The target is a DUF7296 domain-containing protein.

Target sequence: MYFTFYQSNPGGFTIVNDSVCDVVIIETDTADQANKKAEEIGIYFDGCSTGNDCPCCGDRWDAQYSDDKGTEEPELYGVPVYEVKSGLFRSQAYIYHLDGTKEVVNFRDN

Starting binder: SKEEAKKMIEEGFELAKKGELTEEAFKNLIKSVKNKGLSEEFLEVLVENYGADEPMLLGFMNAFEDPEDITKIRNARTAFLQLYRRAASQ

Structure prediction before any mutation:
């Protein structure tokens, strides 16, 4: 099942490197496994509580709810990721498949 | 009107600021917008004033279609909180 992690922009910026970008989608069996894999990739949760993020701006990342079942295909807000067109602040998503492959999806221009 | 929709968005953002925009609170906001016939104006304000993109808009449209679907409400609430956090960082 796929679990989508959305990066907010606390401080007015997003982190983009080889491991993370604006959208990171992880394929695991459970939401808890997805959260664990996300942390191994470099995603951090509870940034306001740990001092990594400013409380005025909110957390950079949110963990999946433990009862979230994920989706059979990679999705953004319930929309299949392969159908998403380029937006104002998103040009790509990273997908970490269960088989260990990493896929980069470049959103199409309108 | 767009002004009424904008006010409802600002109320939702105020709840988000307080940590009170729960799934139930957000569902009630979506139902109120729908019941007032303001769903189109709500989306227009989110695009024009807050930079909502196409996948966010489709997420909101799905929630307006069936606000009792918890998955649709969670997807739309996630998008709404992203827009709040973007606005709060300015």
């Amino acid at each position: 099942m796929y679990f989508t992690f959305y990066q907010s922009n606390p401080g007015g910026f997003t982190i983009v490197n080889d491991s993370v970008c604006d959208v990171v989608i992880i394929e695991t069996d459970t939401a808890d496994q997805a959260n664990k894999k996300a942390e191994e990739i470099g995603i951090y949760f509870d940034g306001c509580s740990t001092g990594n993020d400013c409380p005025c701006c909110g957390d950079r990342w949110d963990a999946q709810y433990s009862d979230d079942k994920g989706t059979e295909e990679p999705e953004l807000y319930g929309v299949p990721v392969y159908e998403v067109k380029s937006g104002l602040f998103r040009s790509q998503a990273y997908i970490y498949h269960l088989d260990g492959t990493k896929e980069v999806v470049n959103f199409r221009d309108n | 009107s767009k002004e009424e929709a904008k006010k409802m968005i600002e109320e939702g953002f105020e709840l988000a600021k307080k940590g009170e925009l729960t799934e139930e609170a957000f569902k009630n906001l979506i139902k109120s917008v729908k019941n007032k016939g303001l769903s189109e104006e709500f989306l227009e304000v989110l695009v024009e004033n807050y930079g909502a993109d196409e996948p966010m808009l489709l997420g909101f449209m799905n929630a307006f279609e069936d606000p009792e679907d918890i998955t649709k409400i969670r997807n739309a609430r996630t998008a709404f909180l992203q827009l709040y956090r973007r606005a709060a960082s300015q």

All structures here were computed rather than measured, so every effect on binding is a prediction.

The first candidate, Q82V, was predicted to weaken binding. In helix 5 of the starting binder, Q82 rested against Y6, on a strand of the target. With the shorter, nonpolar valine, the binder had no reliable placement, so the cause could not be traced to a particular contact. The starting design remained the incumbent.

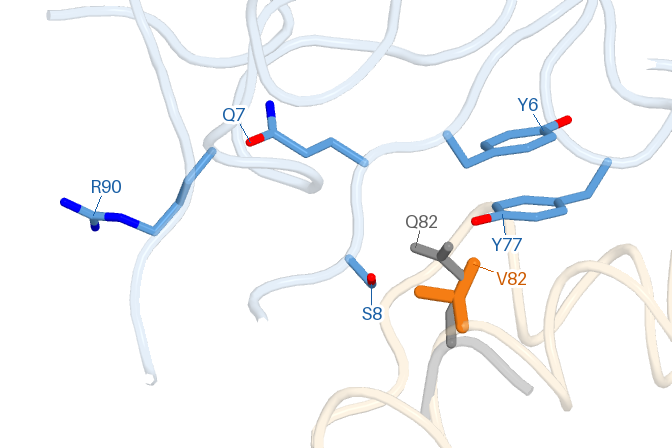
Q82V near target Y6, Q7 and Y77, with the old side chain in gray, the new one in orange and target residues in blue. Each close-up shows one of several predicted models, with close polar atoms joined by dashes; the text counts only contacts that most of the models share.

Q82K+R85L was also expected to reduce affinity. In helix 5, binder R85 had touched target S8 and formed a salt bridge with target D62. Leucine cannot pair with an acid, which may have been costly, but the complex was uncertain and neither edit could be singled out.

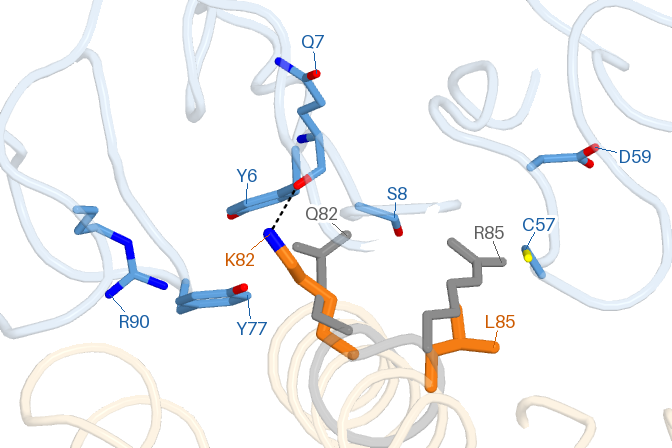
Q82K+R85L among target Y6, S8, D59 and Y77.

With R74P+A79F, predicted binding weakened sharply, and no dependable bound arrangement emerged. Binder R74 had leaned on target Y65 and paired with D67, while binder A79 sat against target Y77. Proline could have disturbed helix 5, and phenylalanine may have been too large for the alanine's space.

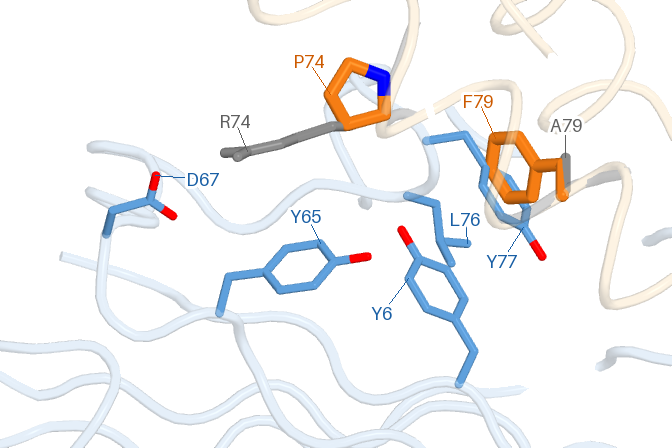
R74P+A79F laid onto the incumbent's pose, beside target Y65, D67 and Y77.

A88K left expected affinity about the same. Where the helix 5 alanine had only grazed target C56 and C57, lysine lay against them and hydrogen-bonded to the backbone of target P55 and C56. Binder E54 also picked up target K85, but binder R77 lost its hydrogen bond to target Y65. The changes may have offset one another, and the edit was not kept.

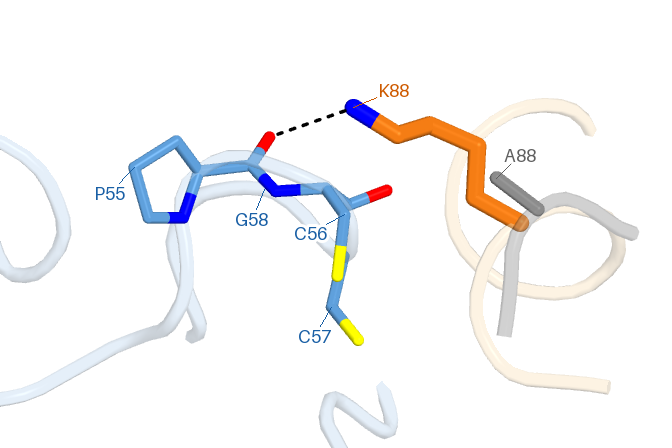
A88K beside target P55, C56 and C57.

The candidate D53P+Q82F was predicted to weaken binding greatly. D53, in a binder loop, had contacted target G87 and formed a salt bridge with R90. Proline removed that charge, while phenylalanine put a bulky ring where Q82 had met target Y6. Either could have hurt, but the binder's placement was too uncertain to tell.

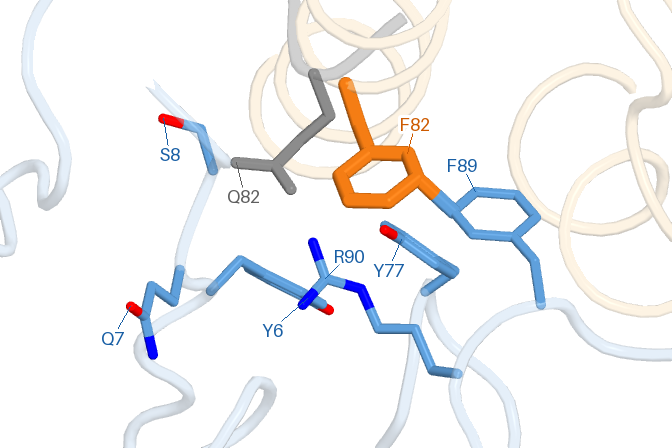
Q82F near target Y6, Y77 and F89.

E23Y+G59S made no real difference to predicted binding and was set aside. In helix 2, E23 had brushed target Y65, and tyrosine found no lasting contact. In helix 4, serine settled against target Y77, which glycine had scarcely reached. Binder S89 also met target N9, without a net benefit.

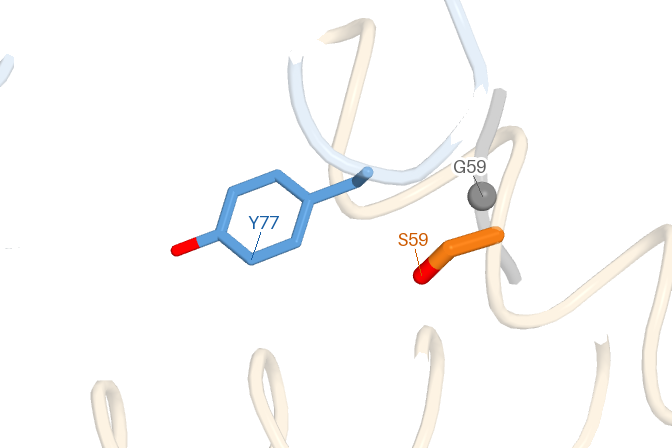
G59S next to target Y77.

Expected affinity also held steady with R74S, so the incumbent stayed. Serine gave up the arginine's contact with target Y65 and its salt bridge to D67, and binder R77's hydrogen bond to target Y65 disappeared too. This suggested that the patch contributed little in the starting design.

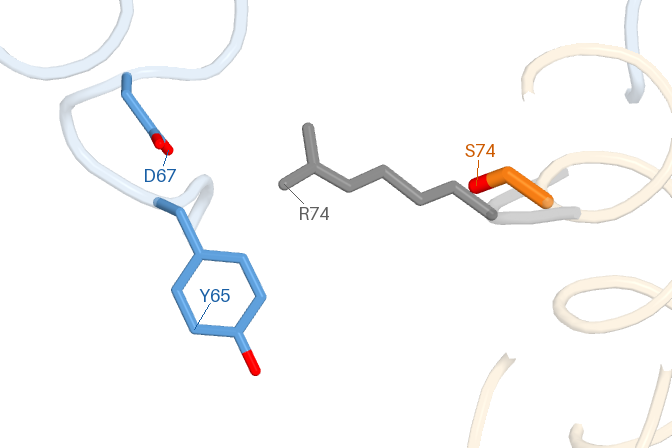
R74S with target Y65 and D67.

N75R was predicted to strengthen binding and became the incumbent. The helix 5 asparagine had rested on target Y77. Arginine kept that contact and added a salt bridge to target E75, its length and charge plausibly suiting an aromatic ring with an acid nearby. Elsewhere, binder E23 gained a hydrogen bond to target Y65, binder P55 reached target V79, and binder R74 paired with target D68.

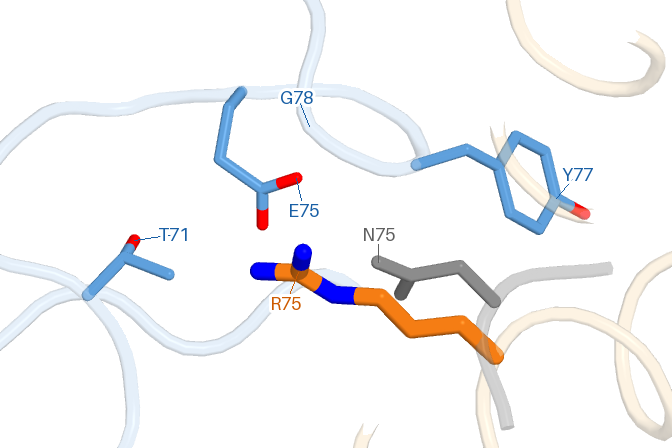
N75R among target E75, Y77 and G78.

For D53R+M56L, a large drop in affinity was expected, and the binder had no trustworthy docked position. The first edit replaced the acidic partner of target R90 with a positive charge, inviting repulsion. The second put a branched side chain where flexible M56, in helix 4, had lain against target Y77. The charge reversal was an obvious suspect, but it was not tested alone.

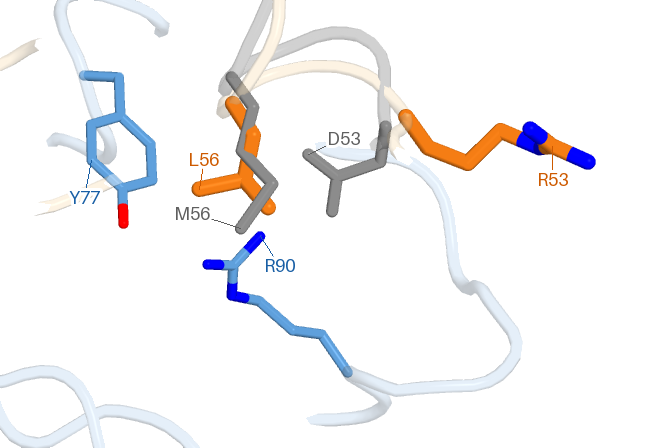
D53R+M56L laid onto the incumbent's pose, with target Y77 and R90.

P55V+G59A was expected to enhance affinity, and both helix 4 edits were carried forward. Binder P55 had touched target L76, Y77, V79 and V84, whereas valine kept only Y77 and V79. The new alanine's methyl group met target Y77, and binder A79 gained a backbone hydrogen bond to that tyrosine. Binder E23 lost its hydrogen bond to target Y65 and binder L58 left target V79, but binder R86 was no longer close to the like charge of target R90. A better fit around Y77 or a steadier helix could explain the pair's gain.

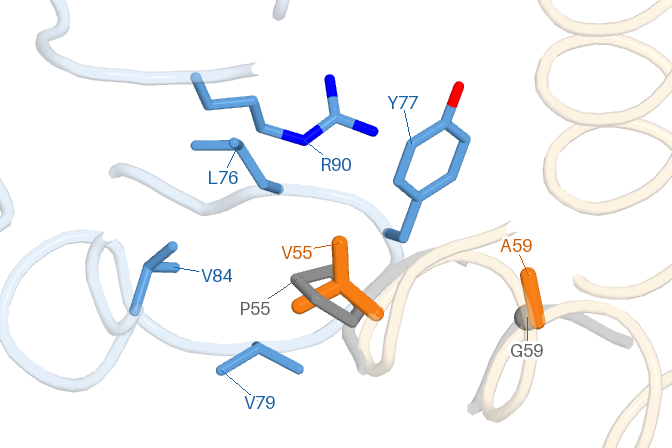
P55V+G59A beside target L76, Y77, V79 and V84.

V47F+Q82V was predicted to strengthen binding, making it the new incumbent. Position 47, in helix 3, had no persistent target contact before or after. Q82 had contacted target Y6 and hydrogen-bonded to Y77 and the Q7 backbone, while valine only skimmed Y6, S8 and Y77. Binder R75 gained contact with target G78, and binder A79 lost its backbone hydrogen bond. These contacts did not explain the improvement. Since Q82V alone had hurt the starting design, either F47 or the intervening edits presumably changed the balance.

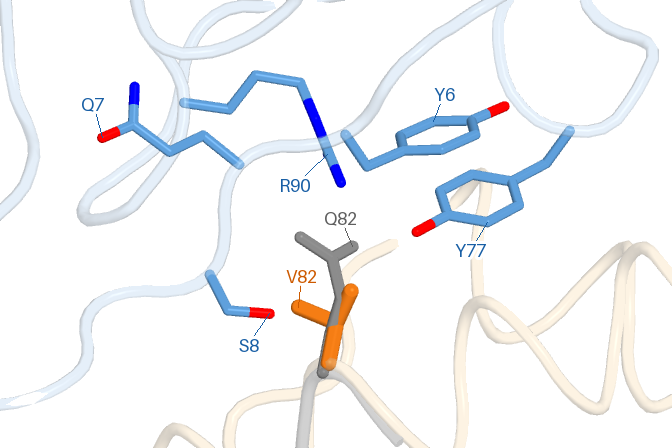
Q82V with target Y6, Q7, S8 and Y77.

R77L+A88K was predicted to weaken binding. In helix 5, leucine could not keep R77's hydrogen bond to target Y65 and hardly reached the ring. Binder K88 again lay against target C56 and C57 and bonded to the target backbone, but the pair of edits still fell short.

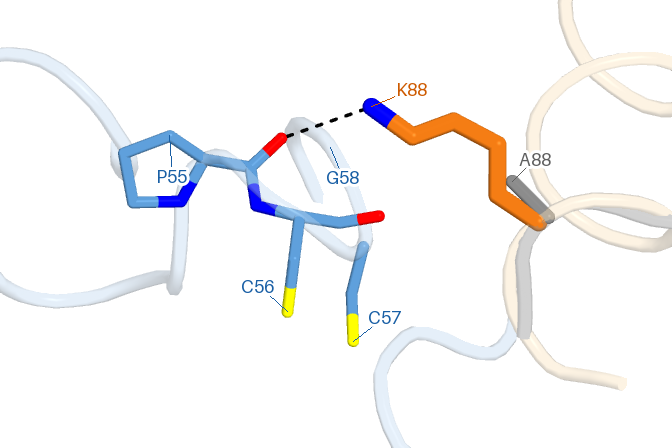
A88K, from R77L+A88K, near target P55, C56 and C57.

On its own, A88K was now expected to reduce affinity. Lysine replaced alanine's glancing touch with firmer contact on target C56 and C57 and a hydrogen bond to the C56 backbone. Those contacts did not account for the loss, but the result showed that an edit neutral in one design could be a liability in another.

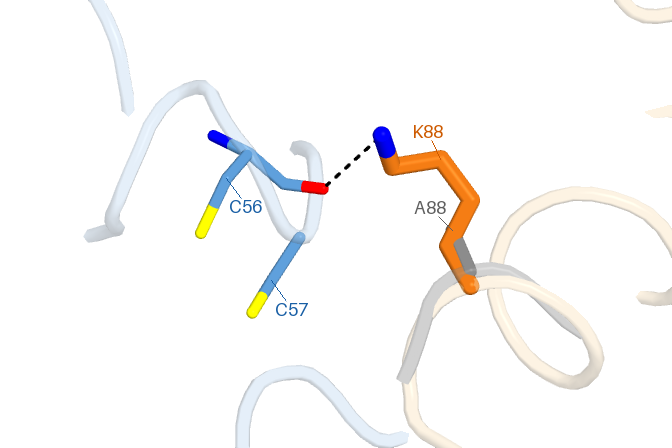
A88K against target C56 and C57.

S32E left predicted binding essentially unchanged and was not adopted. Neither serine nor glutamate at this helix 2 position held any consistent contact with the target, so the added charge had no evident partner there.

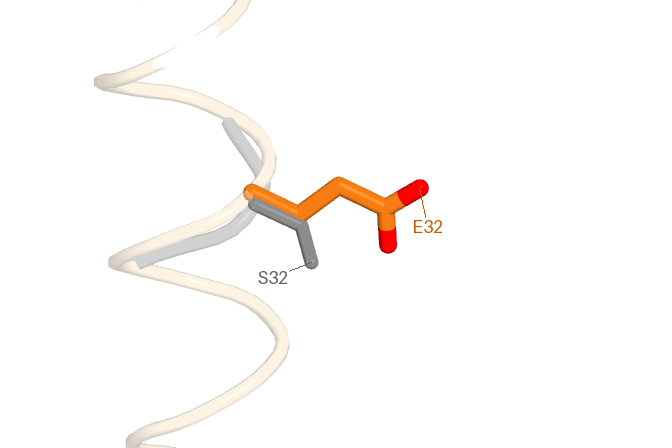
S32E on the binder, with no target residue close enough to be drawn.

For N35E+A88K, the prediction was much weaker binding. Binder K88 touched target C57 and hydrogen-bonded to the backbone of target P55 and C56, while position 35 in helix 2 stayed off the interface. Glutamate may have had an effect within the binder, but the contacts left the size of the drop unexplained.

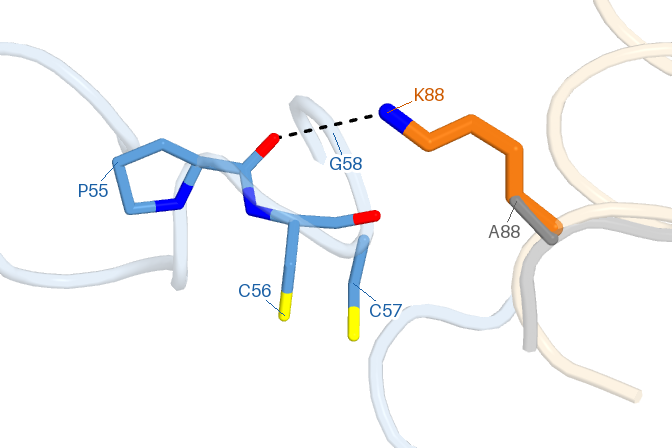
A88K, from N35E+A88K, beside target P55, C56 and C57.

M61K+A88K was expected to reduce affinity as well. Binder K88 engaged the same stretch of the target, and neither methionine nor lysine at position 61 in helix 4 made lasting contact. Because A88K alone was already unfavorable, this candidate revealed little about M61K.

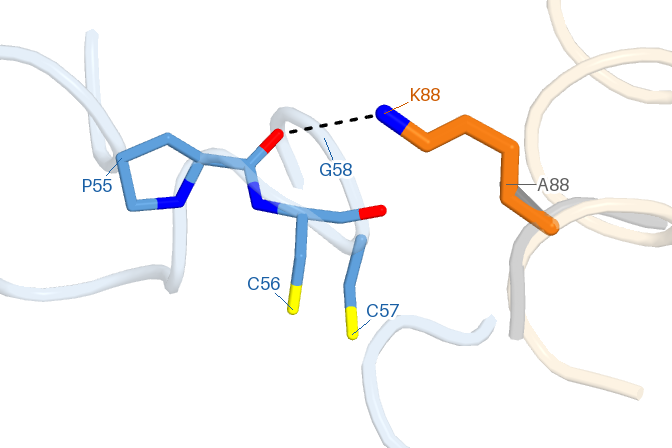
A88K, from M61K+A88K, with target P55, C56 and C57.

The single edit R85N was predicted to weaken binding severely. Arginine had stretched from helix 5 along target S8 and D59 to form a salt bridge with D62. Asparagine instead touched and hydrogen-bonded to target S8 and the G58 backbone, and binder Y84 gained a hydrogen bond to the backbone of target C56. These neutral bonds apparently could not replace a long, positive side chain in an acidic patch. Binder R86 also came close to target R90 again, possibly adding repulsion.

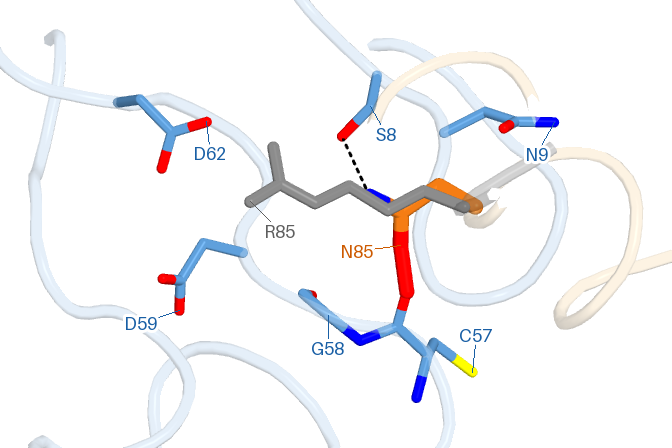
R85N among target S8, G58, D59 and D62.

With E11K+A88K, binding was predicted to weaken. The charge reversal in helix 1 fell at a position with no stable target contact before or after. Binder K88 once more rested on target C56 and C57 and hydrogen-bonded to the backbone of target P55 and C56. The contacts offered no reason for the decline, though it matched the result for A88K alone in this incumbent.

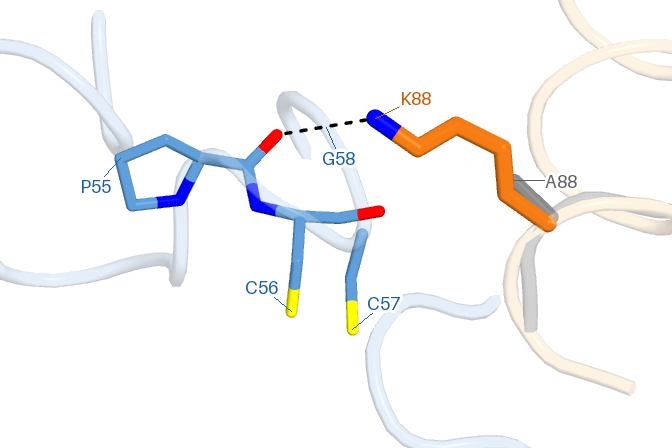
A88K, from E11K+A88K, next to target P55, C56 and C57.

E23S+R85F was expected to reduce affinity steeply and yielded no convincing complex. Binder E23 had both touched and hydrogen-bonded to target Y65 in the incumbent, and serine has less reach. Phenylalanine offered no charge for target D62, which fit the lesson of R85N, although the two edits were not separated.

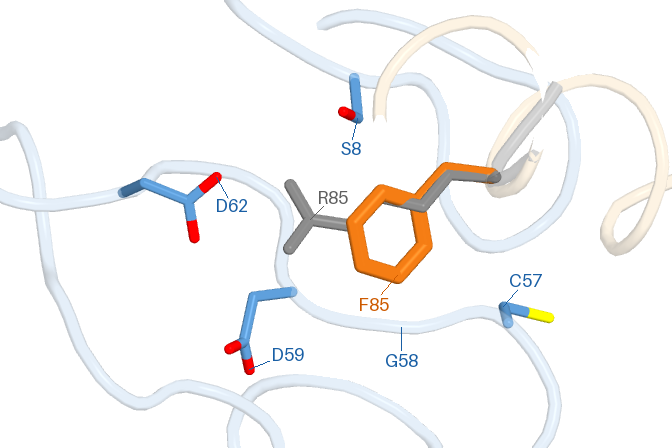
R85F, from E23S+R85F, laid onto the incumbent's pose near target S8, D59 and D62.

The best design overall was the last incumbent, carrying V47F+P55V+G59A+N75R+Q82V. It was predicted to bind far more strongly than the starting binder, and its interface was modelled with confidence.

Final binder: SKEEAKKMIEEGFELAKKGELTEEAFKNLIKSVKNKGLSEEFLEVLFENYGADEVMLLAFMNAFEDPEDITKIRRARTAFLVLYRRAASQ

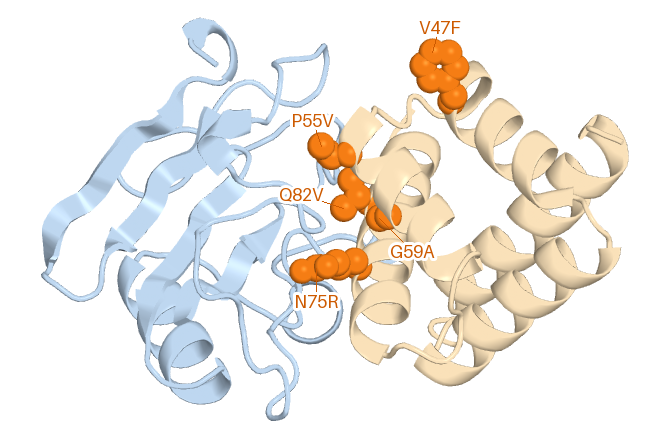
The whole final complex, with the target in pale blue, the binder in pale orange and the side chains that differ from the start as orange spheres.

The predictions favored a binder that surrounded target Y77 from helices 4 and 5. Binder V55, M56, A59, T78 and A79 supplied mostly nonpolar, mostly compact side chains, with V55 also reaching target V79 and T78 reaching target Y6. Arginine was preferred to asparagine at binder position 75, where it lay along target Y77 and G78, although its salt bridge to target E75 did not persist in the final model.

Around that core, the predictions favored complementary charges. The clearest case was a long, positive side chain at binder position 85 for target D62. An acid at position 53 for target R90 also looked important, though it was only ever changed alongside another edit. Binder E23, R74 and R77 gathered around target Y65, with R74 pairing with target D67 despite having been dispensable in the starting design. Binder R86 and S89 met target F89 and N9, respectively.

The changes to avoid, by these predictions, were removing the charge at binder position 85 and probably at 53, and putting lysine at 88, whose extra contacts never brought a gain. Proline at 53 or 74 and phenylalanine at 79 or 82 were suspect, but were seen only in pairs of edits. Valine at 82 was favored only together with F47 in an already improved design, so it should not be assumed to help on its own.